# Substitutions in a nanobody against cysteine hydrolase

Target, cysteine hydrolase: MTKILLLIDFINEIVHEDGKLAKRGYLEFIRKNNTFINLKKLIQKARDFKIMIINIKVGFSEDYKEAPLNSPLFGLVKKFNALKLDTWATDFHSELEIMEGDKIIIKHRVSAVYGTQLLPTLRALSVDHVYIAGVATDLAVQTTARELHDMDFRITIVEDCCAAANYEDHKATLFTINKIAEIVKVNDLVFN

Starting nanobody, numbered sequentially: QVQLQESGGGLVQPGGSLRLSCAASGDISNINYVGWYRQAPGHQRELVAVKALYGLAMYTESVKGRFTISRDNARKMVYLQMNSLKPEDTAVYYCNAERVLTRGGEQTRIEYWGQGTQVTVSS

Predicted starting complex, target first:
């Protein structure tokens, strides 16, 4: 019974005050809800129980060859030079305290599963329980959780380590996803 | 073919407001993005605002919070509301539309441009 912690899209472009996407509500949400304070607790708990951490980032190569042309979410990244891999924009936020042994997976869509090495990695490690935190609650977190549920993984979402553009979308997502995932706050989380 | 025609340009004082309109005609059924660009004398044309059919709009940094792009599909109109205008906003403003075609697994963009409308912000 192997457990793993996924941290989704805590990258500068999305969560740093100078990030091109951060002022869509994510920065305000994170500040108001103490998301990084909670995330530091989650990471420390994972370290203390020797839970492997996978950090996932969304981004595109310098020529944007992976970016879709017809996407309301991603179709404009090239025009605005957004989410470019190997730049500060797609570096993890400094608050994450990334360690050398942590695994990094790059994605090019909303899902952390679709088109990535995540599923093969989870299978090779014999993972059966996935804990999820990330940005956004109603996008990458939700999509990833629903896909992994359909792949027969047990899912726990750490709600106060997730962020969305507004709290209404965050709450609505958690309400509906509780049909297929356990929802916990970091202070109540115990890795068994 | 898509044809775009801008209107609403003119002379305005600093701090004033202007609303640009772009009327679209022809085969607009598959337009993926609409936008506004501008070109000041001696400068290259630059992106101002772009909006997908049902996504969030994106703006160049210098106009964020002051300009708003919107789309009225029923009337085949694209608008640019420009508030808190500055002399630096003086330019010819061009309406843009883009269509994405998929052919043999490859995607290409087809762009349509209006003729431009002059905006002058003078003290």
């Amino acid at each position: 019974m192997t457990k793993i912690l996924l941290l989704i899209d805590f990258i500068n472009e999305i969560v740093h005050e100078d990030g091109k996407l951060a002022k869509r509500g994510y920065l305000e949400f994170i500040r108001k809800n103490n998301t990084f304070i909670n995330l530091k607790k989650l990471i420390q708990k994972a370290r203390d129980f020797k839970i492997m951490i996978i950090n996932i980032k969304v981004g595109f190569s310098e020529d944007y060859k992976e970016a879709p042309l017809n996407s309301p979410l991603f179709g404009l990244v090239k025009k605005f030079n957004a989410l470019k891999l190997d730049t500060w924009a797609t570096d993890f936020h400094s608050e994450l305290e990334i360690m050398e042994g942590d695994k990094i997976i790059i994605k090019h869509r909303v899902s952390a599963v679709y088109g990535t090495q995540l599923l093969p990695t989870l299978r090779a490690l014999s993972v059966d329980h996935v804990y999820i935190a990330g940005v956004a609650t109603d996008l990458a977190v939700q999509t990833t959780a629903r896909e992994l549920h359909d792949m027969d993984f047990r899912i726990t979402i750490v709600e106060d380590c997730c962020a969305a553009a507004n709290y209404e979308d965050h709450k609505a997502t958690l309400f509906t996803i509780n049909k297929i995932a356990e929802i916990v706050k970091v202070n109540d989380l115990v890795f068994n | 073919q898509v044809q775009l025609q801008e209107s609403g340009g003119g002379l305005v004082q600093p701090g004033g407001s202007l609303r640009l309109s772009c009327a679209a005609s022809g085969d607009i059924s598959n337009i993926n993005y609409v936008g506004w660009y501008r070109q000041a004398p001696g400068h290259q044309r630059e992106l101002v605002a772009v909006k997908a059919l049902y996504g969030l709009a994106m703006y160049t940094e210098s106009v964020k919070g002051r300009f708003t792009i919107s789309r009225d599909n029923a009337r085949k109109m694209v608008y640019l509301q420009m508030n808190s205008l500055k002399p630096e906003d003086t330019a010819v403003y061009y309406c843009n539309a883009e269509r994405v075609l998929t052919r043999g697994g490859e995607q290409t963009r087809i762009e349509y441009w209006g003729q431009g409308t002059q905006v002058t912000v003078s003290s």

All structures and binding effects here are computed estimates that only experiments could confirm.

## The target's Phe80 patch and Leu69 loop

The first mutant, M58S, shortens the binder's CDR2 residue Met58, which rests on target Leu76 and Phe80. Given M58S, the model expects greatly diminished binding. No reliable pose emerges, but serine is probably too small and polar to cover this hydrophobic patch. The starting design remains the reference, the best design so far and the parent of the next mutant.

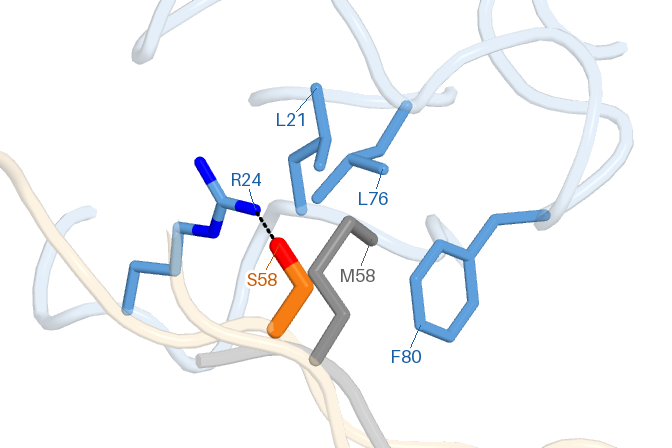
M58S, with the old side chain in gray, the new one in orange, and target Leu21, Arg24, Leu76 and Phe80 in blue. In every panel, a dashed line is a polar contact in that particular model; the discussion ignores those that don't recur across predictions.

Q107E puts a charge on CDR3, where Gln107 lies against target Leu69. This mutant behaves in the prediction as a compromised binder and is dropped. Its placement is uncertain, so contacts cannot explain the loss.

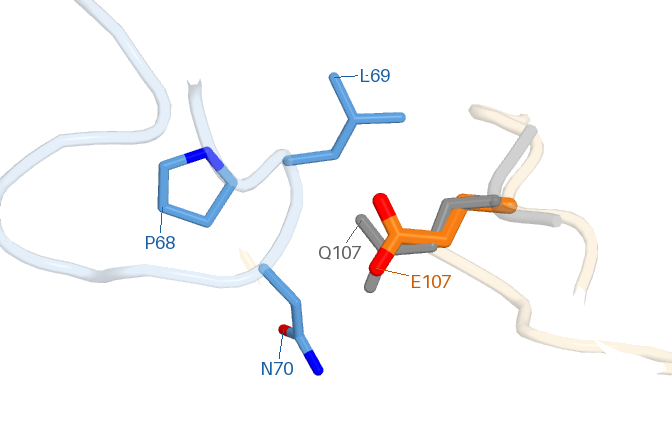
Q107E beside target Pro68, Leu69 and Asn70.

## CDR1 and CDR2 along the target's helical surface

Y33F and Y54G come together. In CDR1, Tyr33 hydrogen-bonds to the backbone of target Leu69 and Ser71 and covers Gly75 and Leu76, while CDR2's Tyr54 leans on target Pro72. Carrying both substitutions, the nanobody is predicted to be a stronger binder, and it becomes the reference.

Phe33 still covers Gly75 and Leu76, Gly54 makes no lasting contact, and the hydrogen bond to target Asn70 passes from binder Asn32 to Gln107. The hydroxyl at position 33 seems dispensable, though neither substitution can be credited alone.

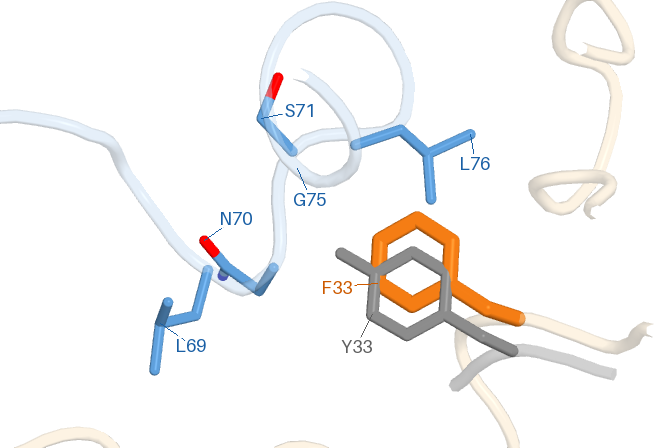
Y33F with target Leu69, Asn70, Ser71, Gly75 and Leu76.

F33M replaces that ring over target Gly75 and Leu76, while L56K replaces a CDR2 leucine touching target Arg24. The thing to know about this pair is that it sharply weakens the modelled interaction, so the reference stands. There is no dependable pose, but losing a flat ring and bringing a positive charge toward Arg24 are both plausible costs.

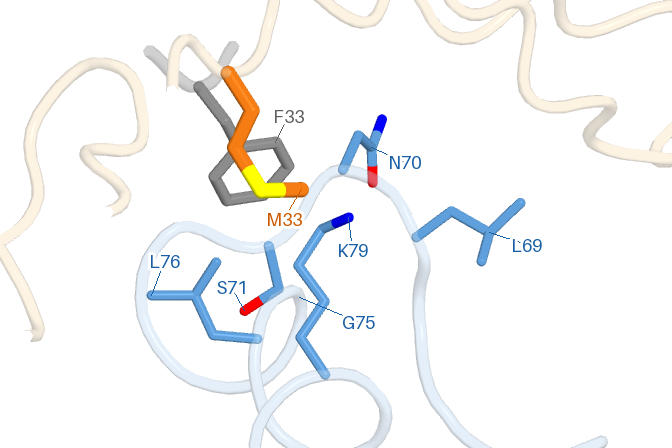
F33M with target Leu69, Asn70, Ser71, Gly75, Leu76 and Lys79.

L56A trims the same leucine beside target Arg24. Given L56A, the model expects essentially unaltered binding, and the reference keeps Leu56. Alanine only grazes target Arg24 and Leu76, suggesting that the leucine contributes little in this design.

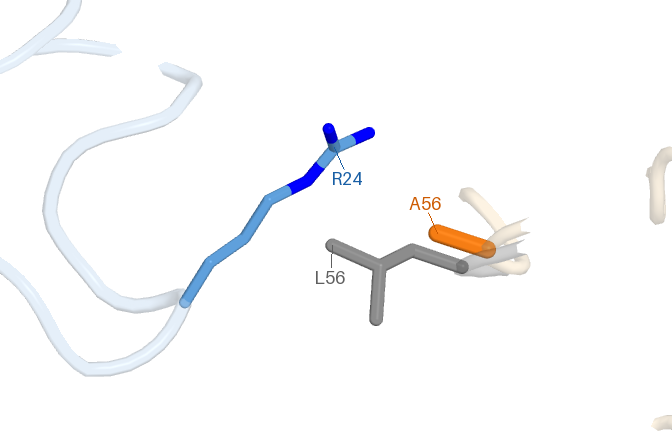
L56A next to target Arg24.

## Around target Lys79 and Phe80

R109P removes a CDR3 arginine that touches target Leu69, hydrogen-bonds to the Gly75 backbone and sits near the positively charged Lys79. The mutant behaves computationally as an improved binder and becomes the reference. Pro109 keeps the Leu69 contact, and binder Phe33, Leu47 and Val50 now close against Lys79. Relieving charge repulsion may let that lysine settle among them, and proline may also stiffen the loop.

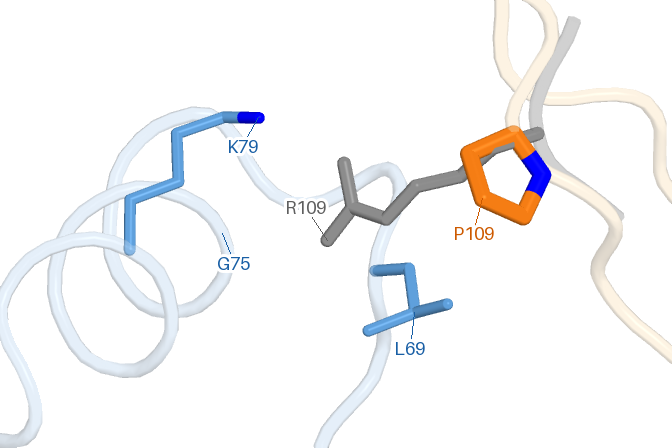
R109P with target Leu69, Gly75 and Lys79.

M58Y puts a ring in place of binder Met58, which now touches target Leu21, Leu76 and Phe80. Carrying M58Y, the nanobody is expected to bind more weakly than the reference, so methionine stays. Tyr58 keeps Leu76 and Phe80 and hydrogen-bonds to target Arg24, but the Leu21 contact and the new packing around Lys79 disappear. A flexible hydrophobic chain apparently fits here better than either tyrosine or serine.

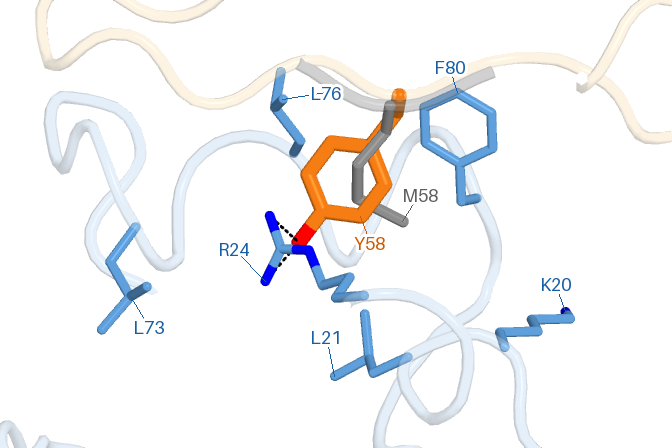
M58Y among target Lys20, Leu21, Arg24, Leu73, Leu76 and Phe80.

The next mutant combines F33I, A52G and G54A. Binder Phe33 covers target Gly75, Leu76 and Lys79, binder Ala52 meets target Pro72 and Leu76, and Gly54 has no stable partner. These substitutions greatly weaken the predicted interaction and are discarded.

Ile33 loses Gly75, Gly52 only brushes Leu76, and Ala54 reaches Pro72. Hydrogen bonds form elsewhere, but binder Leu47 and Val50 leave Lys79, and Met58 leaves target Leu21. Thinner central packing probably outweighs the gains.

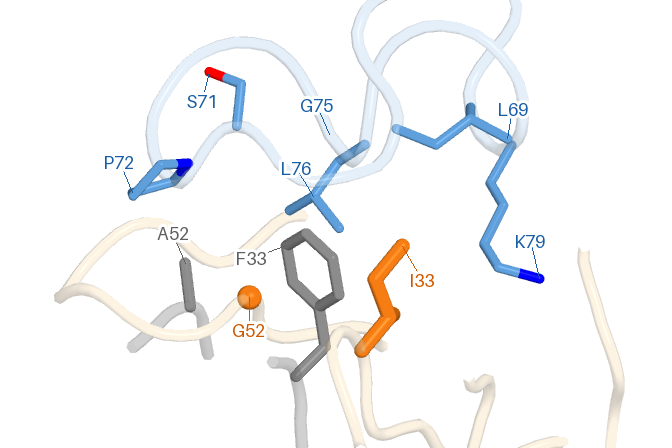
F33I and A52G with target Leu69, Ser71, Pro72, Gly75, Leu76 and Lys79.

## CDR2 and the rim at target Arg24

L53R and A57S in CDR2 accompany Q107E in CDR3. Binder Leu53 has no persistent contact, Ala57 skims target Leu76, and Gln107 rests on target Leu69, hydrogen-bonding to its backbone and to Asn70. Given these substitutions, the model expects improved binding, and all three enter the reference.

Arg53 only grazes target Pro72, which binder Phe33 now contacts, and the Ser57 backbone hydrogen-bonds to target Arg24. Glu107 lies along target Pro68 and Leu69 and bonds to the backbone of Leu69 and Asn70. Since Q107E alone is unfavorable in the starting design, either its effect depends on context or its companions outweigh it.

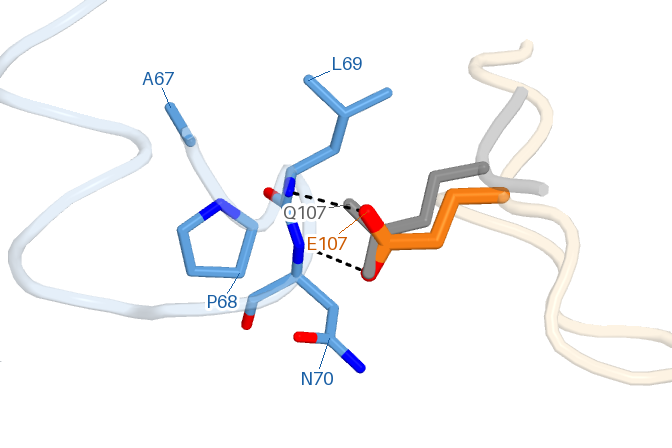
Q107E with target Ala67, Pro68, Leu69 and Asn70.

L56D introduces an acid where binder Leu56 now sits on target Leu73 and Leu76. The mutant behaves in the model as a compromised binder and is set aside. Asp56 forms a salt bridge with target Arg24, which apparently does not repay the lost hydrophobic contact.

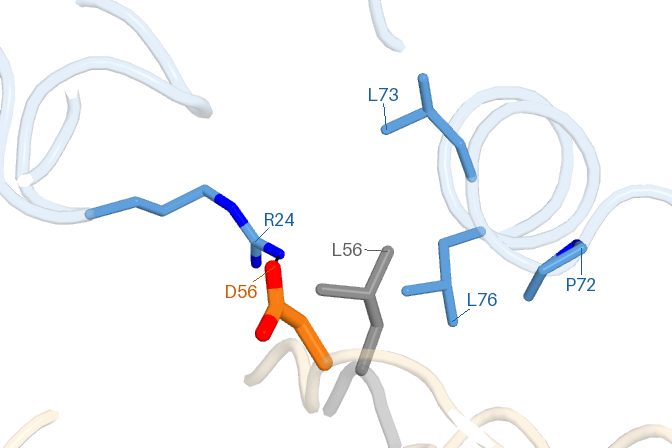
L56D with target Arg24, Pro72, Leu73 and Leu76.

V50Y, L56A and Y59R all alter CDR2. Val50 touches target Leu76, Lys79 and Phe80, Leu56 touches target Leu73 and Leu76, and Tyr59 just reaches Phe80. Carrying this trio, the nanobody is predicted to bind far more weakly than the reference, which is retained.

Tyr50 keeps valine's partners, while Ala56 and Arg59 make only glancing contact. Binder Phe33 gains target Leu69 but loses Pro72 and Lys79, and binder Ala52 loses Leu76. The bulky tyrosine may displace its neighbors, although its effect is not isolated.

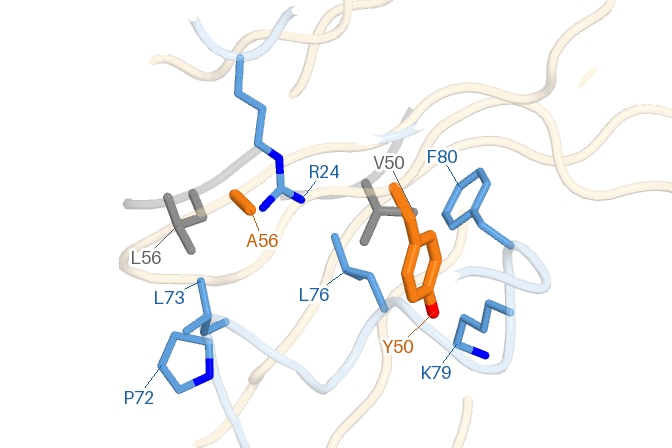
V50Y and L56A with target Arg24, Pro72, Leu73, Leu76, Lys79 and Phe80.

Another mutant joins V50Y, at the same site over Leu76, with F33E and S57F. Binder Phe33 spans target Pro72, Gly75, Leu76 and Lys79, and the Ser57 backbone bonds to target Arg24. What matters about this combination is that it severely weakens the computed interaction, so it is not kept. No trustworthy pose results, though burying a charge at position 33 and crowding position 50 could both contribute.

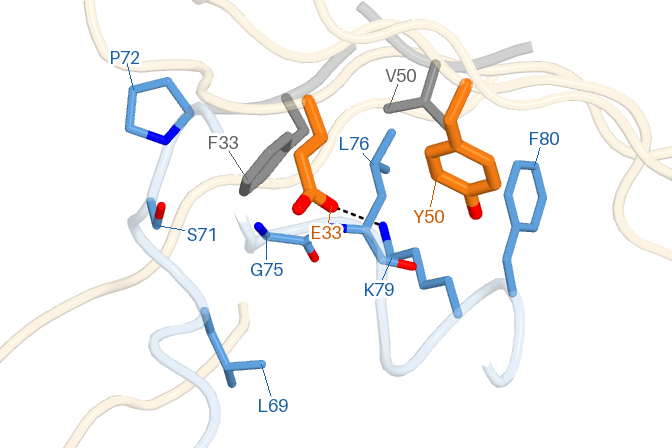
F33E and V50Y with target Leu69, Ser71, Pro72, Gly75, Leu76, Lys79 and Phe80.

## The target's stretch from Pro68 to Leu73

N32F enlarges a CDR1 residue that lightly touches target Asn70, and P109R restores arginine where proline meets target Leu69. Given both, the model expects much diminished binding, and the reference holds. Phe32 lies across target Asn70, Ser71 and Pro72, and Arg109 keeps Leu69, but binder Glu107 loses target Pro68 and its bond to the Asn70 backbone. This fits the earlier preference for proline, though Phe32 may share the blame.

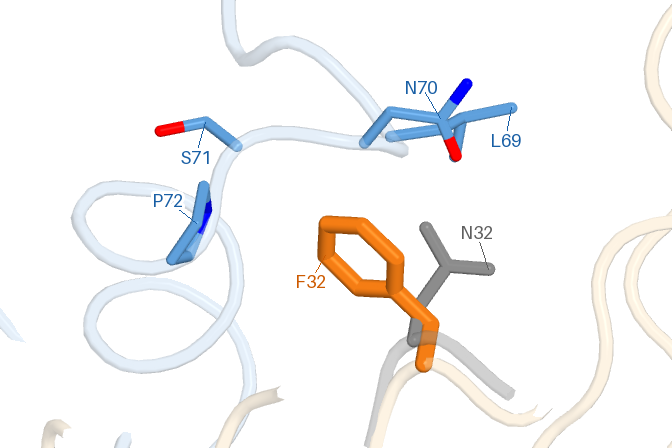
N32F with target Leu69, Asn70, Ser71 and Pro72.

L56W and Y59W place tryptophans where binder Leu56 covers target Leu73 and Leu76 and binder Tyr59 brushes target Phe80. The mutant behaves as a badly compromised binder in the prediction and is dropped. Trp56 contacts target Arg24 and Leu73 but not Leu76, Trp59 stays marginal, and binder Phe33 loses target Pro72. The added bulk may disturb the fit.

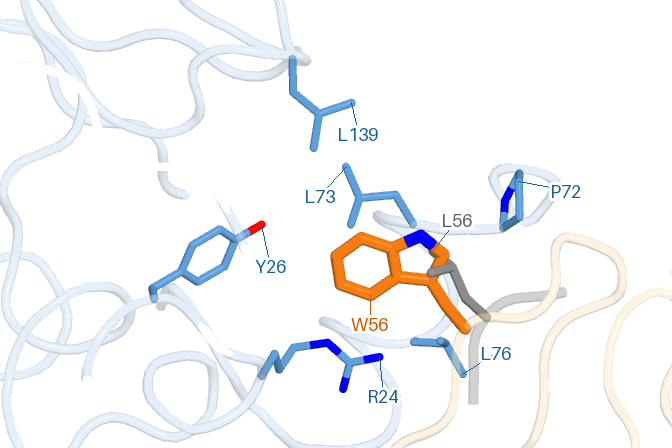
L56W with target Arg24, Tyr26, Pro72, Leu73, Leu76 and Leu139.

E107I replaces the glutamate that lies on target Pro68 and Leu69 and bonds to the backbone of Leu69 and Asn70. Carrying E107I, the nanobody is expected to be a weaker binder, so Glu107 stays. Isoleucine retains only the nonpolar contact with Leu69, and binder Pro109 loses that residue. The missing hydrogen bonds probably help to seat CDR3.

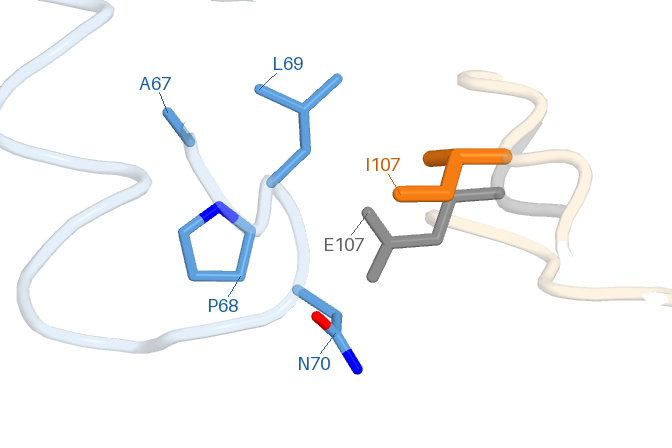
E107I with target Ala67, Pro68, Leu69 and Asn70.

L56R and Y59F again change the leucine on target Leu73 and Leu76 and the tyrosine at the edge of target Phe80. The point about this pair is that it weakens the predicted interaction, leaving the reference in place. Arg56 keeps leucine's partners but presses against target Arg24, Phe59 hardly engages, and binder Phe33 loses target Pro72. Repulsion between the arginines is a likely contributor.

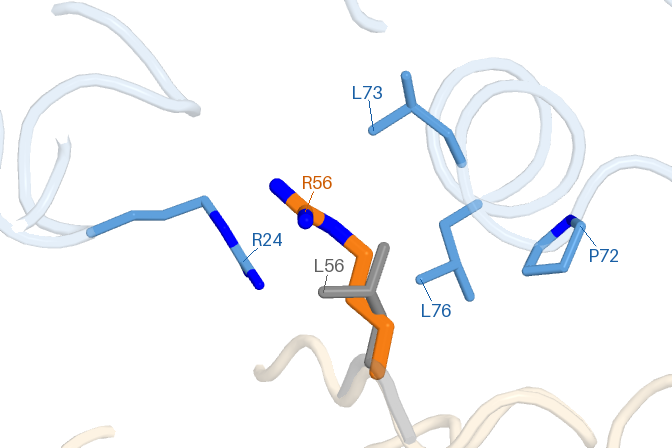
L56R with target Arg24, Pro72, Leu73 and Leu76.

## The whole interface

The best design carries Y33F, L53R, Y54G, A57S, Q107E and R109P. It is predicted to bind far better than the start, with a confidently modelled interface.

Final sequence: QVQLQESGGGLVQPGGSLRLSCAASGDISNINFVGWYRQAPGHQRELVAVKARGGLSMYTESVKGRFTISRDNARKMVYLQMNSLKPEDTAVYYCNAERVLTRGGEETPIEYWGQGTQVTVSS

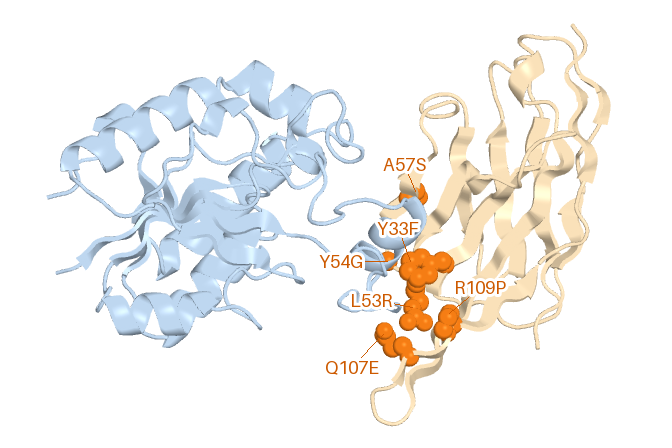
The final complex, with the target in pale blue, the binder in pale orange and side chains that differ from the start as orange spheres.

The predictions favor a snug hydrophobic cover over target Leu76 and its helical neighbors Pro72, Leu73, Lys79 and Phe80. The binder supplies it with an aromatic Phe33, compact Val50 and Ala52, flexible Met58, and leucines at 47 and 56, although alanine is tolerated at 56 in an earlier reference.

Polar contacts surround this center. Binder Glu61 and Glu98 form salt bridges with target Lys23 and Lys79, respectively, and the Ser57 backbone bonds to target Arg24. Along the target's Leu69 loop, the favored design places nonpolar Val100 and Pro109 and a side chain able to hydrogen-bond at 107.

The predictions disfavor serine or tyrosine at 58 and an acid at 56. Combined substitutions also argue, less directly, against losing the ring at 33, adding bulk at 50 or 56, and placing positive charge beside Arg24. In these models, a new hydrogen bond or salt bridge does not make up for lost central packing.